Side-chain swaps in a minibinder against phosphoribosylglycinamide formyltransferase

The target is phosphoribosylglycinamide formyltransferase.

Target sequence: MSVQAGKDFPVAVMLSGAGTTLEAILKANADGLCRARPTLVLSDRQKARGLKVAQAAGIPARALPRRDFQDQAAHEGALAEAIDASQAHWVVLAGYMRILGGDFVRAFAGRMLNTHPSLLPAHRGLNTYQRALDANDTMHGCSVHFVTEDLDGGPVIAQAEVPIQRRDTAAELEQRTRARERRLYPMVLELVADGRIGLDGSQPTFDGKVLERPLRLPWNGEELE

Starting binder sequence: GSSFIELRHLYEIMSEMFSGHPEALAEAERIWGKREDLSPKEIAEEFYELLKRIRDSASPEELAGYPLGDFSLDDLIEMVEDFIEELSR

Predicted structure:
């Protein structure tokens, strides 16, 4: 809520890999562009390089390897317990690669975010860059969305647009799209820290009103519209 | 069950990681095609052995091309190993 204006807003980050999205969030926070500050970083993997990113920034980082738990429910129970103890209310998925179970998703409904590398609802699922190229799309991008039990990826809050260039490879499109994702995600997290983003049933809200279309970050734009 | 859902998820990650690598993709598809004849653990073990062979035989250029964003081939190998251990309990 607005009473938190001007002070860091704690979030918990979950990741499985190198942590470049975590780095972008940390940089935006350090630069005064985003009040969301990771105060706990969790990984399902002992050797995830994102844990080292957190440690270098002085942030509590914990590996909870899946193999240390009897089943998915026990693993996710431990993840949820760690998040609850961290005092972070919101969860940011930043390259977390395991499928989350329904109980975990429900426990964090309305306060768990993810990104998807397409302009949802276009190109749901995997391999979005090559599929966009094969479809002869002229525009691609990424979406920041709530994580819910919705099979279509959850309510979309914001999207960043990325033009597809002549003779792009999937790798070149990916590089360009991920660069915009790293801009978009901190911008959405700042709106969360400012108390402007919520969820009403299956609909995202912006300033208390249902968001009928995602907020947009146009290519080369520096502000959400 | 849930073992099949996670196994399919691993296959989908492998398929995306190898989408620019037709030989690796074909091998993953061949293993996945055995899913009606083999248990999820047996399929995961074949995925694990394939992934290790790819890692051990890949040129530096091939290794640099495998990651899915932040998620590397080594990360995937560990995830498959964890799944095999879960199924062994």
């Amino acid at each position: 809520m607005s009473v938190q204006a001007g002070k860091d807003f704690p979030v918990a980050v979950m990741l499985s890999g190198a942590g470049t999205t975590l780095e972008a969030i940390l940089k935006a926070n350090a630069d005064g562009l985003c009040r969301a500050r990771p105060t706990l970083v969790l990984s399902d993997r002992q050797k995830a390089r994102g844990l080292k990113v957190a440690q270098a920034a002085g942030i509590p980082a914990r590996a909870l390897p899946r193999r240390d738990f009897q089943d998915q429910a026990a693993h996710e129970g431990a993840l949820a317990e760690a998040i609850d103890a961290s005092q972070a209310h919101w969860v940011v998925l930043a390259g977390y690669m395991r499928i989350l179970g329904g109980d975990f998703v429900r426990a964090f409904a309305g306060r768990m975010l993810n990104t998807h590398p397409s302009l949802l609802p276009a190109h749901r699922g995997l391999n979005t860059y090559q599929r966009a190229l094969d479809a002869n799309d002229t525009m691609h991008g990424c979406s920041v969305h709530f994580v819910t039990e919705d099979l279509d990826g959850g309510p979309v809050i914001a999207q960043a647009e990325v033009p597809i260039q002549r003779r792009d490879t999937a790798a070149e499109l990916e590089q360009r799209t991920r660069a915009r994702e790293r801009r978009l995600y901190p911008m959405v997290l700042e709106l969360v820290a400012d108390g402007r983003i919520g969820l009403d049933g299956s609909q995202p809200t912006f300033d208390g009103k249902v968001l009928e279309r995602p907020l947009r970050l146009p290519w080369n734009g520096e502000e959400l519209e | 069950g849930s073992s099949f859902i996670e196994l399919r998820h691993l296959y989908e990650i492998m398929s995306e990681m190898f989408s620019g690598h037709p030989e690796a993709l074909a091998e993953a598809e061949r293993i996945w095609g055995k899913r009606e004849d083999l248990s999820p653990k047996e399929i995961a073990e074949e995925f694990y052995e394939l992934l290790k062979r790819i890692r051990d035989s890949a040129s530096p250029e091939e290794l640099a091309g495998y990651p899915l964003g932040d998620f590397s081939l080594d990360d995937l190998i560990e995830m498959v190993e964890d799944f095999i251990e879960e199924l062994s309990r």

All structures and binding outcomes here were predicted by computation, and none came from an assay.

The first trial, p.Ser2Glu in the binder's helix 1, was predicted to bind about as well as the starting design. Neither serine nor glutamate kept a steady contact with the target, so the added charge had no partner. The starting design remained the current lead.

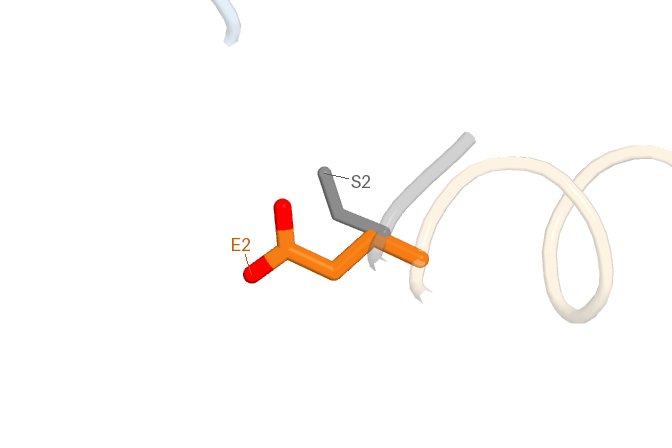
The p.Ser2Glu swap, old side chain gray and new one orange, with no target residue (blue in these close-ups) near enough to draw. These views use one predicted model apiece and draw its polar contacts as dashes; some don't hold up in repeat predictions, and the text doesn't count them.

With p.Phe83Leu, in helix 5, the calculation again showed no preference. Neither hydrophobic side chain engaged the target, and although the binder's neighboring Asp82 came to rest against target Arg66, the swap was not kept.

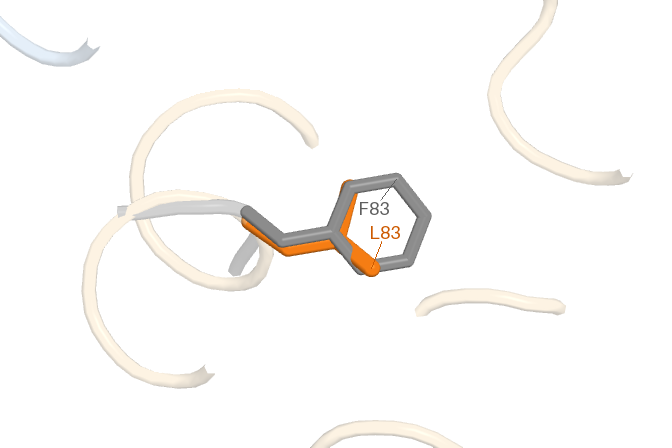
The p.Phe83Leu swap, with no target residue close enough to show.

The swap p.Glu85Val, also in helix 5, outperformed the current lead in silico. Glutamate had lain against target Arg67 and formed a salt bridge with it, whereas valine only grazed it. Meanwhile, binder Glu81 settled against Arg67 and binder Arg89 against target Gln70. Binder Glu81 and Asp82 already paired with Arg67, so another acid may have been redundant. This design became the current lead.

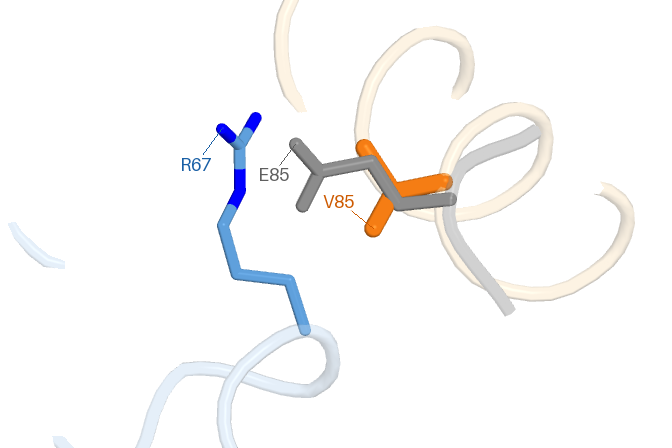
The p.Glu85Val swap beside target Arg67.

The pair p.Glu12Asn/p.Met79Phe made no difference to predicted binding. In helix 1, asparagine leaned on target Leu126 as glutamate had; in helix 5, phenylalanine took over methionine's contacts with target Met97 and Arg98. Binder Glu78 gained a hydrogen bond to the backbone of target Gln46, while binder Glu81 no longer nestled against Arg67. Similar contacts fitted the unchanged result, and neither swap was retained.

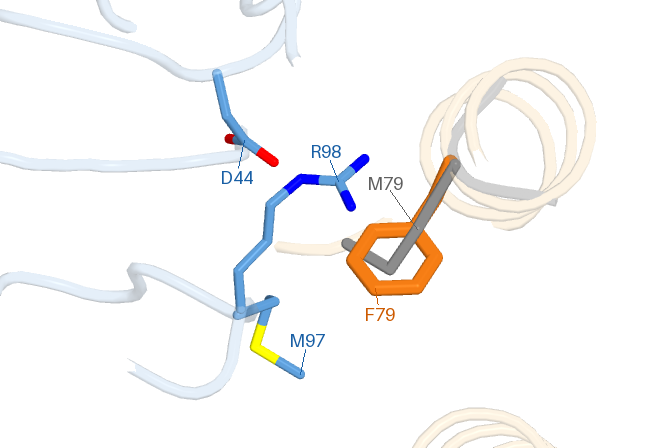
The p.Met79Phe swap with target Asp44, Met97 and Arg98.

Tried on the Val85 design, p.Ser2Glu was neither favored nor disfavored by the calculation. Position 2 still had no lasting partner, and binder Arg89 lost its contact with target Gln70 at no apparent cost. The current lead stayed.

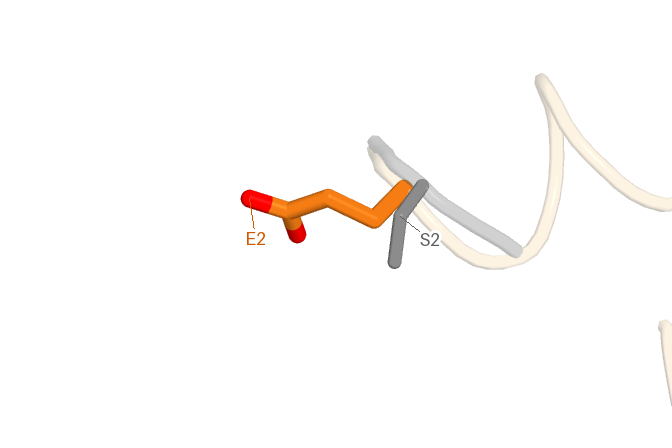
The p.Ser2Glu swap, with no target residue within drawing range.

The trial of p.His9Val/p.Glu81Asp was predicted to bind far worse, and both swaps were dropped. Binder His9, in helix 1, had rested on target Ile99 and hydrogen-bonded to the backbone of Met97. Valine kept the Ile99 contact, but its side chain cannot hydrogen-bond. In helix 5, the shorter Asp81 preserved the salt bridge to target Arg67 without lying against it. The lost hydrogen bond was a plausible cause, though neither swap was tested alone.

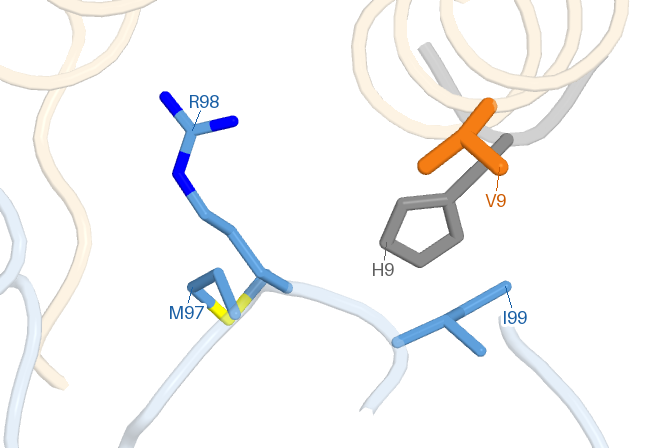
The p.His9Val swap with target Met97, Arg98 and Ile99.

The calculation favored p.Glu78Asp/p.Glu86Val, both in helix 5. Aspartate kept glutamate's close contact and salt bridge with target Arg45. Val86 gave up a salt bridge to target Arg66 but still lay against it, and binder Glu6 now paired with that arginine. Binder Arg89 moved away from target Gln70 and from the like charge of Arg66. Reduced repulsion may have helped, but neither swap could be credited separately. Both joined Val85 in the current lead.

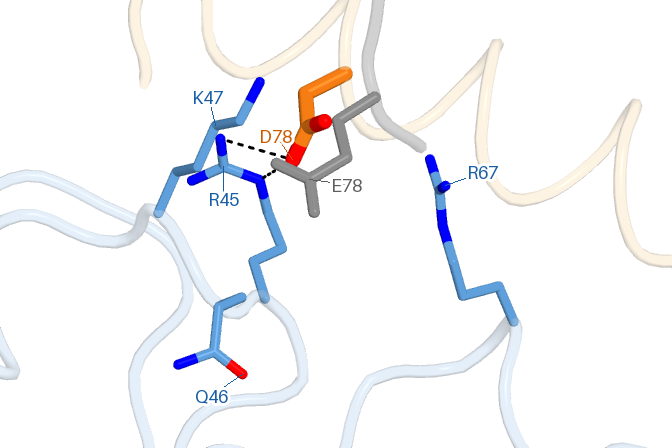
The p.Glu78Asp swap with target Arg45, Gln46, Lys47 and Arg67.

On this background, p.Ser2Glu performed on a par with the current lead in silico. Unlike serine, glutamate reached the target, forming a salt bridge with Arg66 and a hydrogen bond to the backbone of Gln72. Binder Glu6 lost its own bridge to Arg66, so one acid seemed simply to replace another. Ser2 was retained.

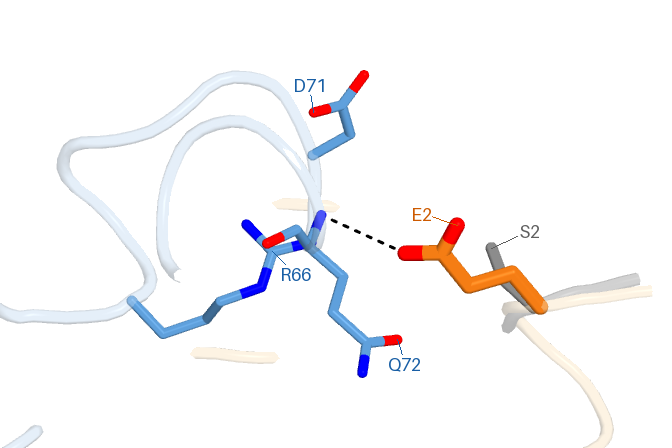
The p.Ser2Glu swap with target Arg66, Asp71 and Gln72.

The double swap p.Phe71Asn/p.Asp75Asn underperformed by a wide margin in silico. In a binder loop, Phe71 had sat against target Ser16 and Met97; asparagine still touched Met97 and hydrogen-bonded to the backbones of Gly17 and Gly95. In helix 5, Asn75 replaced the salt bridge to target Arg45 with hydrogen bonds to that arginine and the Ser16 backbone. Binder Asp70 also slipped off target Gly17. The new hydrogen bonds apparently could not make up for losing the aromatic ring, the charge or both, and the pair was discarded.

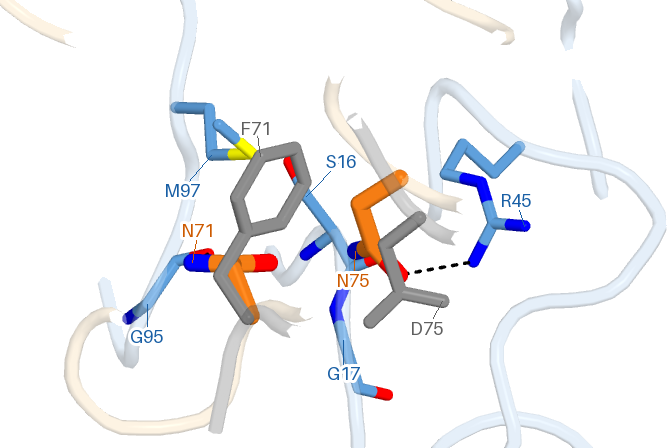
The p.Phe71Asn/p.Asp75Asn swaps with target Ser16, Gly17, Arg45, Gly95 and Met97.

Predicted binding held level with p.Ile5Arg/p.Glu23Lys, in helices 1 and 2. Neither position engaged the target before or after, which probably explained why the added positive charge was tolerated. The backbone of binder Asp75 picked up a hydrogen bond to target Arg45, but the current lead stood.

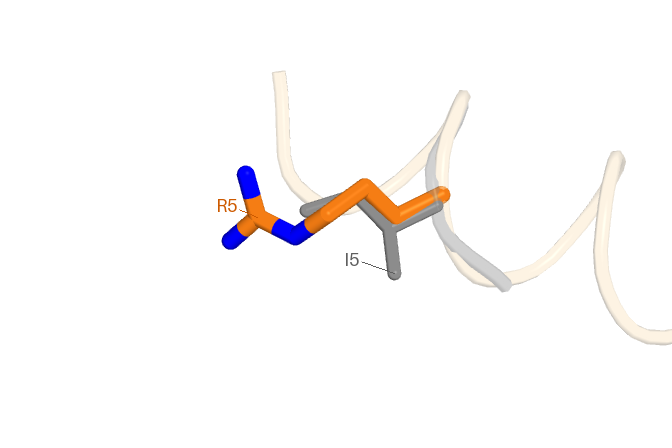
The p.Ile5Arg swap, with no target residue near enough to appear.

The combination p.Asp70Glu/p.Glu81Asp was disfavored by the calculation and was not adopted. The binder's loop residue Asp70 had fitted along target Gly17, Ala18, Gly19 and Thr20, hydrogen-bonding to backbone groups and to Thr20 while pairing with Arg178. The longer glutamate extended the hydrogen bonding to Thr21 but lost Gly17 and the Arg178 salt bridge. Asp81 bridged to target Arg67, which Glu81 had by then only brushed. Aspartate's shorter reach may have suited position 70 better, although p.Glu81Asp had also appeared in an earlier setback and could have contributed.

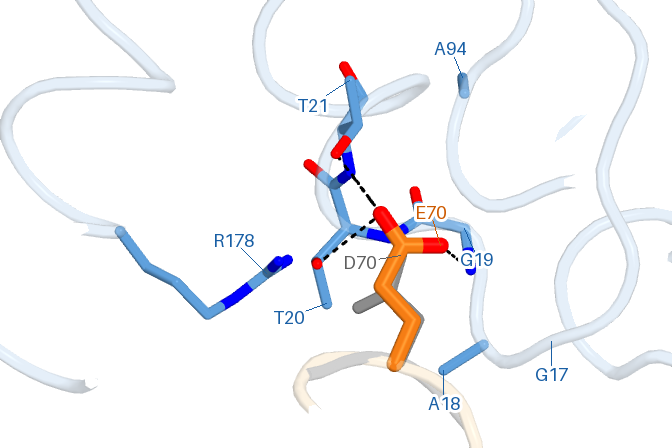
The p.Asp70Glu swap with target Gly17, Ala18, Gly19, Thr20, Thr21, Ala94 and Arg178.

With p.Gly69Ser/p.Asp82Met, the design was predicted to bind much worse, and it was set aside. The backbone of the binder's loop residue Gly69 had hydrogen-bonded to target Glu174, while Asp82 in helix 5 had bridged to target Arg67 and Arg98. The variant could not be placed reliably on the target, so its contacts were unknown. Methionine cannot form those salt bridges, and serine may have restricted the loop's shape; either could have mattered.

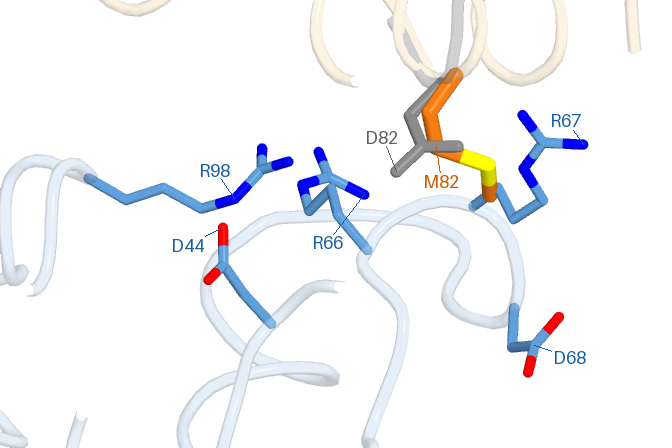
The p.Asp82Met swap, with the variant laid onto the earlier design's pose, among target Asp44, Arg66, Arg67, Asp68 and Arg98.

The calculation strongly disfavored p.Glu81Gln/p.Asp82Pro, and again the binding arrangement was too uncertain to read. Glu81 had been only marginally in touch with target Arg67, making the loss of Asp82 and its salt bridges the likelier cause. Proline also tends to disrupt helices, so charge and shape could not be separated. The current lead was unchanged.

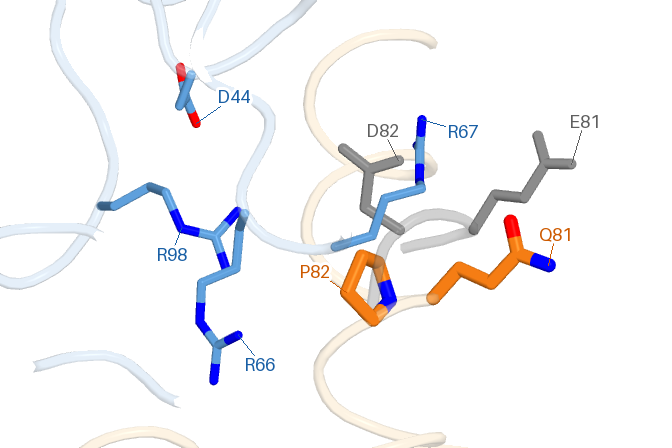
The p.Glu81Gln/p.Asp82Pro swaps with target Asp44, Arg66, Arg67 and Arg98.

A large drop in predicted binding followed p.Glu6Ser/p.Met79Leu, which was not carried forward. In helix 1, serine lost Glu6's salt bridge to target Arg66. In helix 5, Met79 had lain along target Arg98, whereas the branched leucine only skimmed Arg98 and Asp44. Binder Asp82 gained a hydrogen bond to the backbone of target Arg67, but binder Arg89 drew near Arg66 again. Poorer charge balance, looser packing or both may have been responsible.

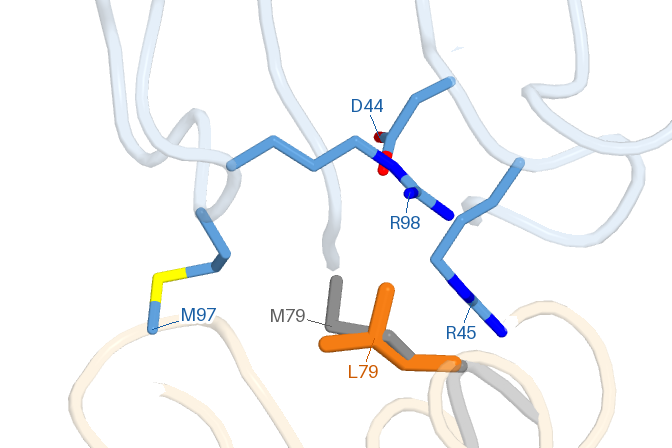
The p.Met79Leu swap with target Asp44, Arg45, Met97 and Arg98.

In silico, p.Glu6Arg/p.Leu68Phe heavily underperformed the current lead and was rejected. Position 6 went from attracting target Arg66 to placing a like charge beside it, as binder Arg89 now did too. In the binder's loop, Leu68 had lightly touched target Glu174; phenylalanine instead met target Met97, and binder Met79 lost its contact with Arg98. Repulsion was a reasonable explanation, though the bulkier ring could also have disturbed the interface.

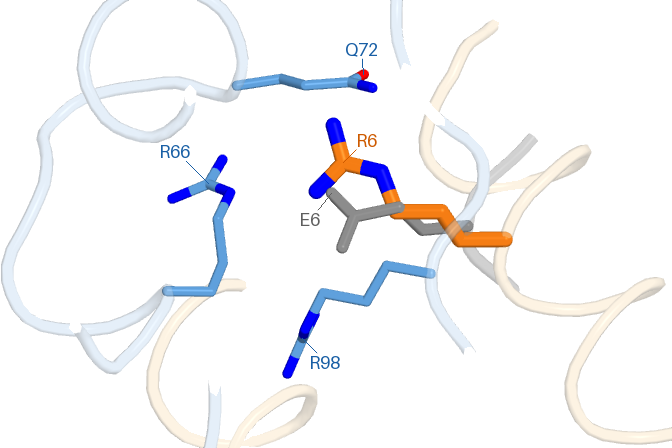
The p.Glu6Arg swap with target Arg66, Gln72 and Arg98.

The best design overall carried p.Glu78Asp/p.Glu85Val/p.Glu86Val. It was predicted to bind better than the starting design, and its interface was modelled with confidence.

Final binder sequence: GSSFIELRHLYEIMSEMFSGHPEALAEAERIWGKREDLSPKEIAEEFYELLKRIRDSASPEELAGYPLGDFSLDDLIDMVEDFIVVLSR

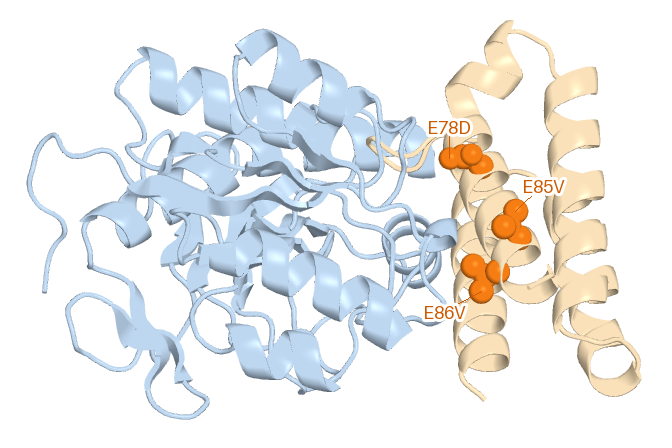
The whole final complex, with the target pale blue, the binder pale orange and side chains that differ from the start as orange spheres.

The predictions favored a binder that met the target's arginines with well-placed acids: Asp75 and Asp78 at Arg45, Asp82 between Arg67 and Arg98, and Glu6 at Arg66. Not every nearby position needed a charge, since the best design had valines at 85 and 86, against Arg67 and Arg66.

In the binder's loop, the favored arrangement was Gly69 by target Glu174, a short acid at 70 for the Gly17 to Thr20 stretch and Arg178, and aromatic Phe71 against Ser16 and Met97. Binder His9 supplied a hydrogen bond to the Met97 backbone, Ile13 and Met79 gave nonpolar contact with Met97 and Arg98 respectively, and Glu12 and Glu16 lay against the target's Leu126 and Asn127 loop.

The calculations argued against positive charge near target Arg66, removing the acids at binder positions 6, 75 or 82, proline in helix 5, and replacing His9, Asp70 or Phe71. Each of these cautions came from paired swaps, so the blame on any single position remained an inference.